Designing a minibinder against NadR

The target was the transcription repressor NadR from Acidaminococcus. Its site combined a strand and adjoining loop with a largely hydrophobic patch formed by helices and the loop between them.

Target sequence: MINRERREKILEILQNSTEPISGLKLSRLLNVTRQIIVGDIAILRSGGHPIISSARGYLLQNIMGPKGCGRCIACKGKNLDSKELQDEMYAVVDNGGMISEMNLKSSIYGDIQIKMEIHSRRDAQQYLEQVRQTGFPFITVVTGGLHSLYVQTHNEEELRAIKKCLDELGLLDENCELE

Starting binder sequence: SSRAQVKQNAKIFVKMLKAEAKTSPKARKFYEKHFKGLSEKEQEETAYEPFLLLFPAQKRAVEEEEEEEEEEN

The predicted pose of the binder on its target:
Amino acid sequence: MINRERREKILEILQNSTEPISGLKLSRLLNVTRQIIVGDIAILRSGGHPIISSARGYLLQNIMGPKGCGRCIACKGKNLDSKELQDEMYAVVDNGGMISEMNLKSSIYGDIQIKMEIHSRRDAQQYLEQVRQTGFPFITVVTGGLHSLYVQTHNEEELRAIKKCLDELGLLDENCELE
Amino acid sequence: SSRAQVKQNAKIFVKMLKAEAKTSPKARKFYEKHFKGLSEKEQEETAYEPFLLLFPAQKRAVEEEEEEEEEEN
Repeated sequence: MINRERREKILEILQNSTEPISGLKLSRLLNVTRQIIVGDIAILRSGGHPIISSARGYLLQNIMGPKGCGRCIACKGKNLDSKELQDEMYAVVDNGGMISEMNLKSSIYGDIQIKMEIHSRRDAQQYLEQVRQTGFPFITVVTGGLHSLYVQTHNEEELRAIKKCLDELGLLDENCELE
Repeated sequence: SSRAQVKQNAKIFVKMLKAEAKTSPKARKFYEKHFKGLSEKEQEETAYEPFLLLFPAQKRAVEEEEEEEEEEN
């Protein structure tokens, strides 16, 4: 993929996303180094594209949708079973959130991005039934429980309630970003 | 493509599971049951269909691309 084509792909990805996308995630999607992504973003900005940099990654300002908050919550599973994942998903949706992605983190092999749309207990139950049908252990087993949830909320109060509930369940990672 | 992305994620999944199996009995039992003794290609193929069931948005994207390919052919 030539550099111009890669930068066009970065724009396409950002245009189709309602949430920040990390430089690491872009590097994996495009099979290049993170340093190359940083350079590509700089070139796109100098070309006039309104790319916002944040702690959670890059966003194209013109593509931000309805009023809402996208947040990455660092989590750590302990029992690594379906009940725990259900409790985690319920903690989000019961407090007004939606799960848009789960990210399985590995320092050695990179991350696996699991896009999902969990808006309700019903969505969570349907997902868990699909997991049960596979006979596979829960996906967080492969990282020893380490993962991130990308959630959307209407406001910071909902995000705070979600984090409190996850913390009470013992599922919030000690390295959770508070912002 | 969505299919290519799912195949790459399935490959990474097996590698992560193999590494975790070194320290986790739960991961080890699963790895040994499904993947031990298989080639890297066989492991990827074995993980593909279960991987799709774990990731419903990816499954929908792959299904839509396959339907489009069938209509074109």

The binder had 73 residues in four helices, so every residue named here with a higher number belongs to the target. Helix 1 lay against Tyr109, Ile112 and Val142, helices 2 and 3 gathered around Phe136, and helix 4 reached Lys115. All structures and outcomes were computed, and none was measured by experiment.

1. Together, K15M, A47K, F51T and L54V greatly weakened predicted binding relative to the starting design. The binder's Phe51 had rested on Ile112, and Leu54 among Val131, Thr134, Phe136 and Ile139. Shrinking both probably sacrificed hydrophobic contact, while Lys47 may have brought a charge near Phe136. The variant could not be placed reliably on the target, so these remained inferences.

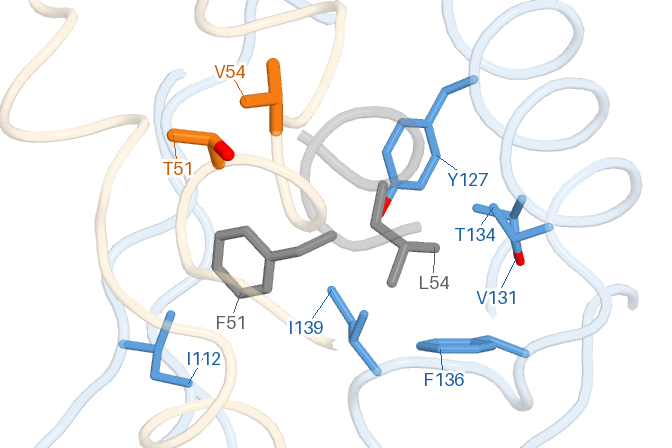
L54V and F51T, overlaid on the earlier pose, with old side chains in gray, new ones in orange, and target residues including Ile112, Phe136 and Ile139 in blue. Throughout, dashed lines are the polar contacts of just the one model drawn; only those that persist from model to model count as bonds in the text.

2. Consider A47I, L53F, A57S and R60K. Predicted affinity stayed about level with the running best, still the starting design. The binder's larger Ile47 settled against Phe136, Phe53 met Thr134 as leucine had, and Ser57 only grazed Lys115. Position 60 made no lasting contact either way. A small gain and a small loss may have cancelled, and the substitutions were set aside.

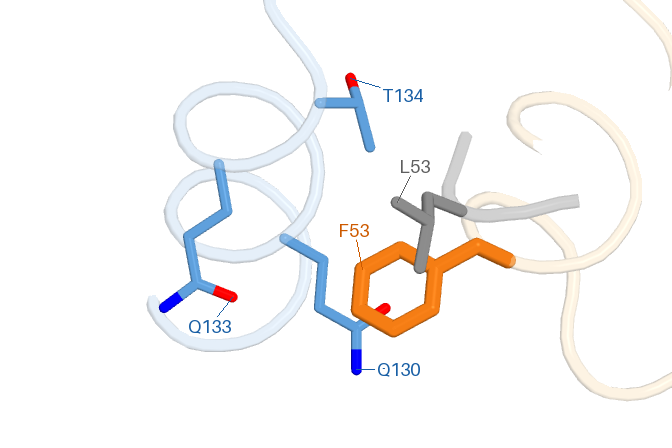
L53F beside the target's Gln130, Gln133 and Thr134.

3. Modelled engagement of the target by the A27M and H34I variant waned. On binder helix 2, Ala27 had only brushed Val141, and His34 had done the same to Gly135. No dependable pose emerged for the variant, and those faint earlier contacts did not explain the loss.

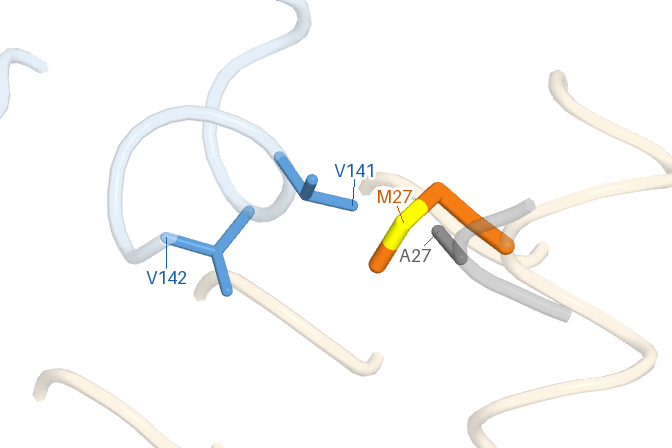
A27M, overlaid on the earlier pose, near the target's Val141 and Val142.

4. The pair I12L and E20I weakened predicted binding. The binder's Ile12 had lain against Tyr109 and Ile112, and Glu20 against Val142. Both replacements were hydrophobic, like those neighbors, so shape may have been the difficulty, but the variant's placement was too uncertain to tell.

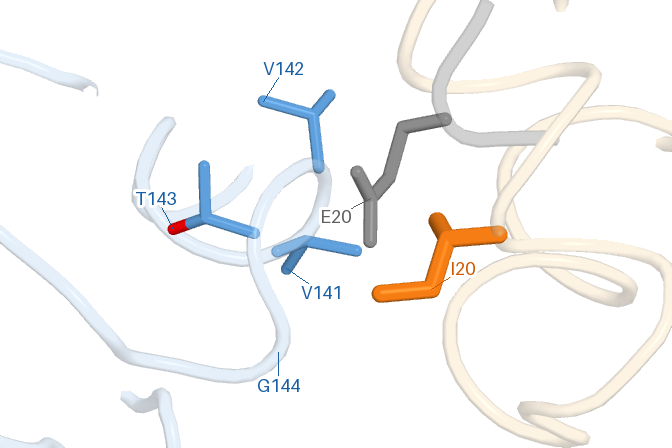
E20I with the target's Val141, Val142, Thr143 and Gly144.

5. Take S2A with L54H. Relative to the running best, predicted affinity was essentially unchanged. The binder's His54 kept leucine's contacts with Val131, Thr134 and Phe136, lost Ile139 and a backbone hydrogen bond to Tyr127, and bonded instead to the backbone of Pro137. Phe51 picked up Ile139, while position 2 stayed off the interface. This patch apparently tolerated a polar side chain, though neither substitution was kept.

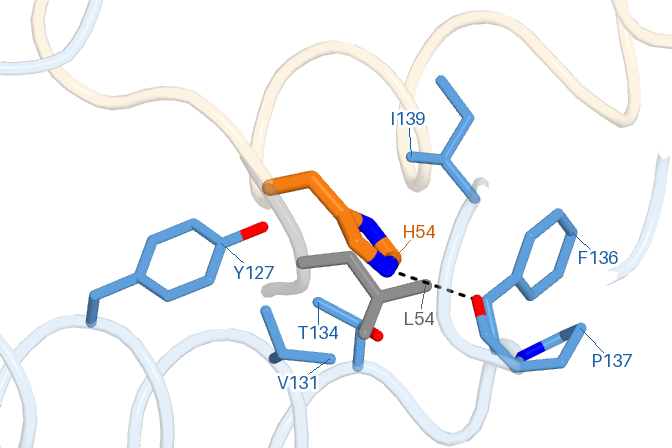
L54H among the target's Val131, Thr134, Phe136 and Pro137.

6. With M16N and P56Y, modelled engagement fell sharply. The binder's Met16 had stretched across Leu104, Ser106, Tyr109, Ile112 and Val142, and Pro56 had leaned on Tyr127. A short, polar asparagine would probably fill methionine's space poorly. With no trustworthy pose, however, the bulky tyrosine could not be excluded as a cause.

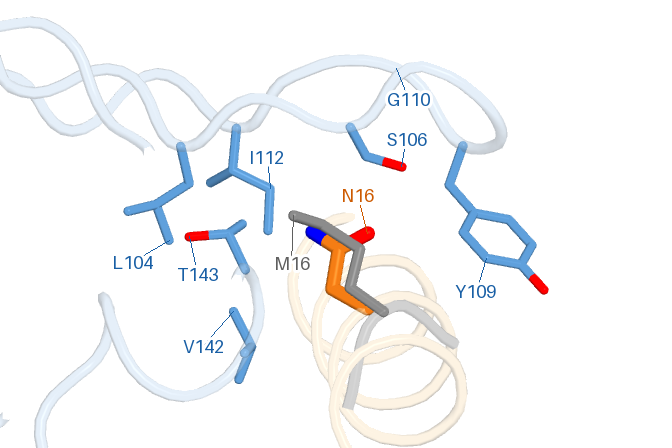
M16N, overlaid on the earlier pose, with the target's Leu104, Tyr109, Ile112 and Val142.

7. Combining N9M, I12Y, F30I and R60H weakened predicted binding. The binder's Asn9 and Ile12 had both touched Ile112, Phe30 had covered Phe136 and Pro137, and Arg60 had lacked a regular partner. Crowding at position 12 or losing the ring at 30 was a plausible cause, although the new contacts could not be established.

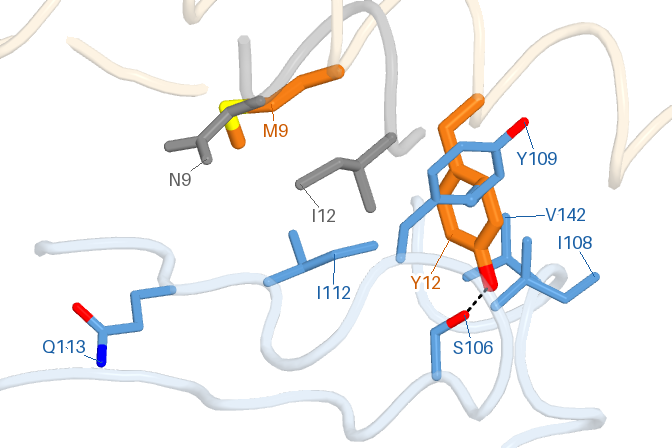
I12Y and N9M near the target's Tyr109, Ile112 and Gln113.

8. Consider H34Y and L54Q. Predicted affinity was raised, and this variant became the running best. Where histidine had hardly reached the target, the binder's Tyr34 lay against Phe136. Gln54 surrendered most of leucine's contacts but kept Val131 and hydrogen-bonded to the backbone of Pro137. Elsewhere, Asn9 bonded to the backbone of Gln113, Phe51 reached Ile139, and Ala57 met Met116. Since His54 had made a similar trade without benefit, the new aromatic contact was a plausible contributor, but it was not tested alone.

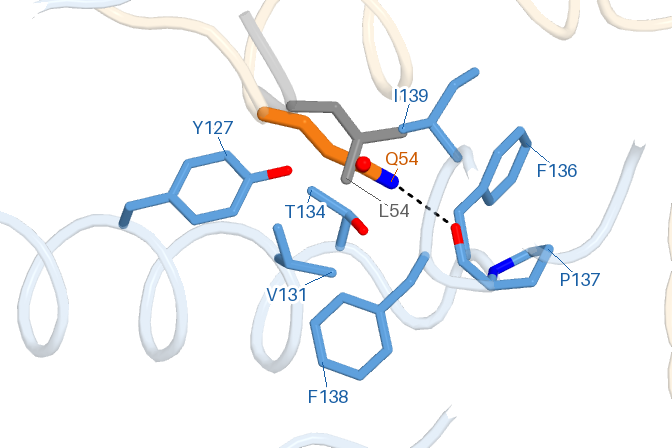
L54Q with the target's Val131, Phe136, Pro137 and Ile139.

9. Modelled engagement by the P50M and K59R variant intensified greatly, and both substitutions were carried forward. The binder's Pro50 had touched Phe136, whereas Met50 spanned Phe136 and Ile139. Position 59 had no stable contact before or after. Among other shifts, Ile12 gained Gly110 and Phe30 gained Val141, while Phe13 and Phe35 left Phe136. Methionine's flexible, nonpolar chain probably suited this patch, and removing proline may have eased helix 3, though a role for Arg59 remained possible.

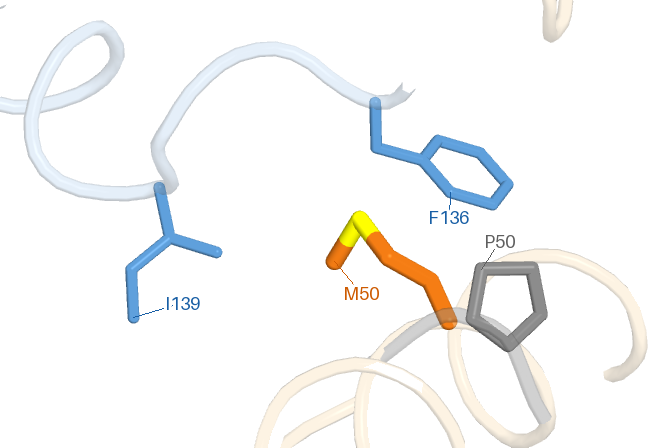
P50M beside the target's Phe136 and Ile139, with the old binder overlaid on the new pose.

10. The substitutions Q5H, M50F, Q54N and A57Q greatly weakened predicted binding. The binder's His5 gained a hydrogen bond to the backbone of Gln113, but Phe50 missed Ile139, and the shorter Asn54 bonded to Thr134 instead of the backbone of Phe136 and Pro137. On helix 4, Gln57 lost Lys115, Gln58 lost its hydrogen bond to that residue, and Arg60 lost a salt bridge it had by then formed with Glu117. The damage may thus have been spread over two helices.

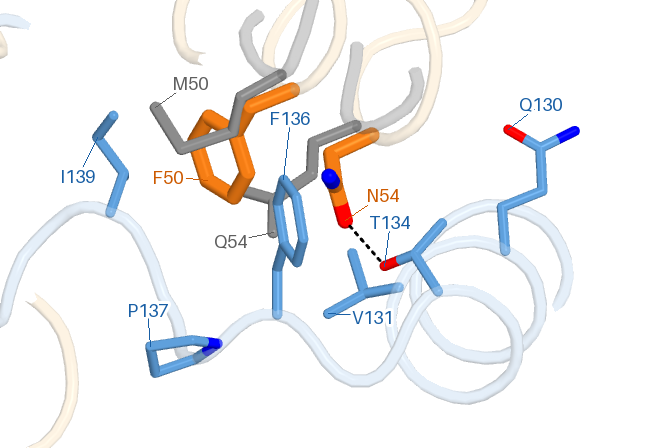
Q54N and M50F near the target's Thr134, Phe136, Pro137 and Ile139.

11. Now take I12V, K15A, E20A and E67A. Predicted affinity rose, and all four joined the running best. The binder's Val12 still touched Tyr109, Gly110 and Ile112, Ala15 kept Tyr109, and Ala20 kept Val142, while position 67 stayed off the interface. The unchanged contacts did not explain the gain. Perhaps alanine stabilized the helices, or shedding charges beside hydrophobic target residues helped.

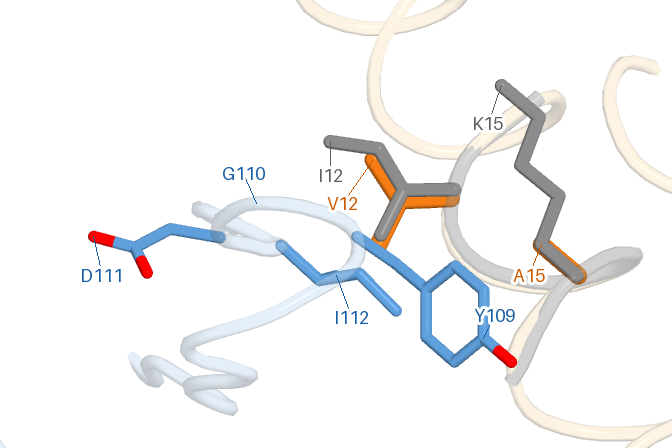
I12V and K15A facing the target's Tyr109, Gly110, Asp111 and Ile112.

12. With M16R and F30S, modelled engagement waned. The binder's Arg16 retained Tyr109 and Val142 and hydrogen-bonded to the backbone of Leu104 and Val142. Ser30, however, only skimmed Phe136, Pro137 and Val141, which phenylalanine had covered, and Met50 slipped off Ile139. The new bonds apparently could not repay the lost packing, the cost of burying a charge, or both.

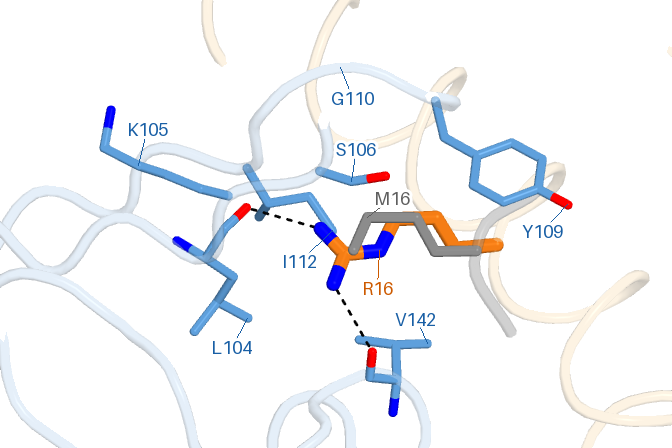
M16R among the target's Leu104, Ser106, Tyr109 and Val142.

13. Introducing F51D and L53K weakened predicted binding. The binder's Phe51 had bridged Ile112, Ile114 and Ile139, whereas Asp51 held none of them, as one might expect of a short, charged side chain facing isoleucines. Position 53 lost its backbone hydrogen bond to Gln130, and Met50 again lost Ile139. Uncovering this hydrophobic cluster seemed the likeliest cost, though the substitutions were not separated.

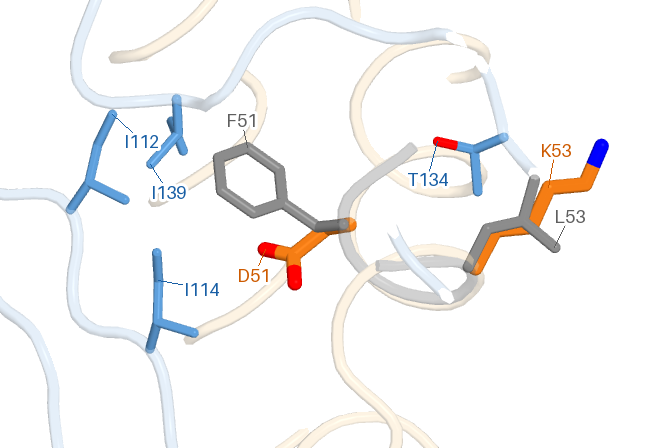
F51D and L53K with the target's Ile112, Ile114, Thr134 and Ile139.

14. Consider N9M and Y34W. Relative to the running best, predicted affinity was lowered. The binder's Met9 spread over Ile112, Gln113 and Ile114 but lacked asparagine's hydrogen bond to the Gln113 backbone. Trp34 touched Gly135 and Phe136 but gave up Pro137 and tyrosine's bond to the Gly135 backbone. Extra bulk seemed a poor exchange for well-placed polar groups.

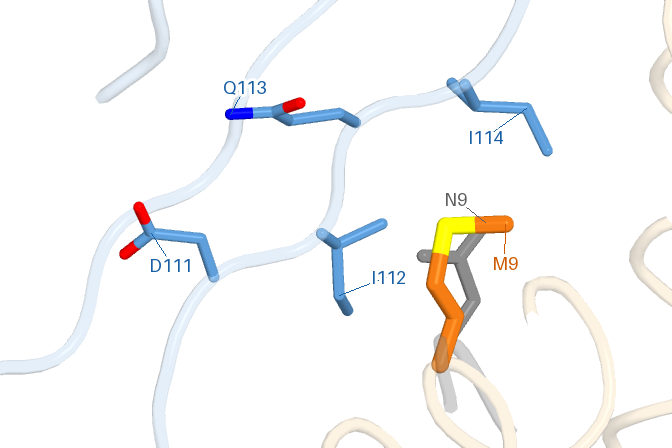
N9M alongside the target's Asp111, Ile112, Gln113 and Ile114.

15. Modelled engagement by the Q8E, Y34F, Q54H and A57G variant dropped steeply. The binder's Phe34 kept Phe136 and Pro137 but had no hydroxyl to bond with Gly135. Gly57 lost alanine's packing against Lys115, Met116 and Glu117, and may have loosened helix 4. Glu8 lost only glancing contacts, while His54 added Phe136 and a hydrogen bond to Thr134. Suspicion therefore fell on positions 34 and 57, without proof against either.

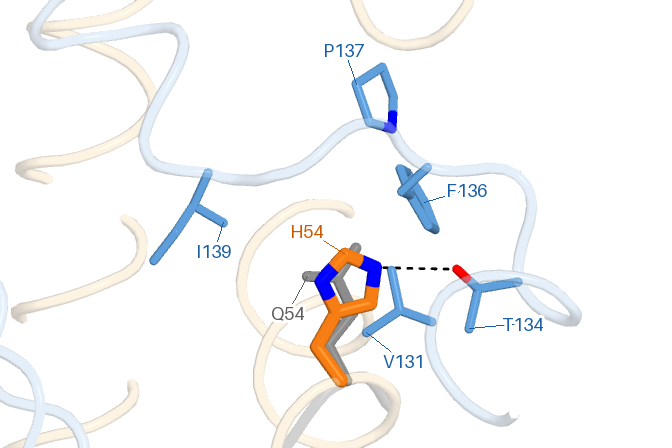
Q54H beside the target's Val131, Thr134 and Phe136.

The overall best was variant 11, carrying I12V, K15A, E20A, H34Y, P50M, L54Q, K59R and E67A. It was predicted to bind far better than the starting design, and its interface was modelled with confidence.

Final binder sequence: SSRAQVKQNAKVFVAMLKAAAKTSPKARKFYEKYFKGLSEKEQEETAYEMFLLQFPAQRRAVEEEEAEEEEEN

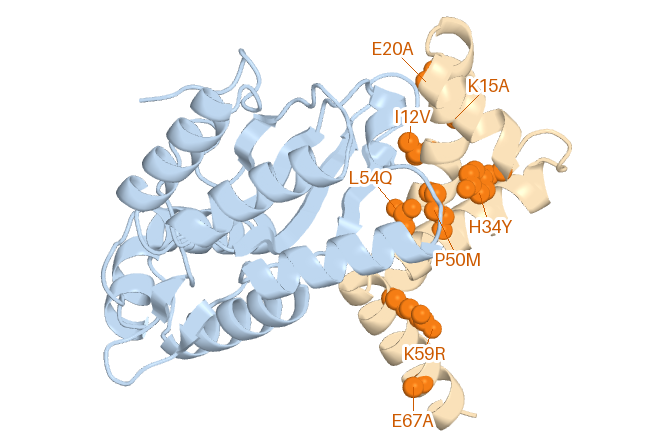
The whole final complex, with the target in pale blue, the binder in pale orange, and side chains that differ from the start as orange spheres.

So what did this target want? Because substitutions came in groups, each preference was an inference. The predictions favored a hydrophobic center on the binder: Met16 against Tyr109 and Val142, Phe30 over Phe136 and Pro137, a flexible Met50 reaching Ile139, and Phe13, Phe51 and Phe55 covering the target's isoleucines. Around it, they favored side chains that hydrogen-bonded to the target's backbone, notably Asn9 and Tyr34, with room for a polar Gln54. Small residues suited positions 12, 15 and 20, and helix 4 was held by Ala57, Gln58 and the salt bridge from Arg60 to Glu117. The predictions disfavored variants that put polar or charged residues at 16, 30 or 51, removed the hydrogen bonds at 9 and 34, or disturbed the fit of Met50 and Ala57.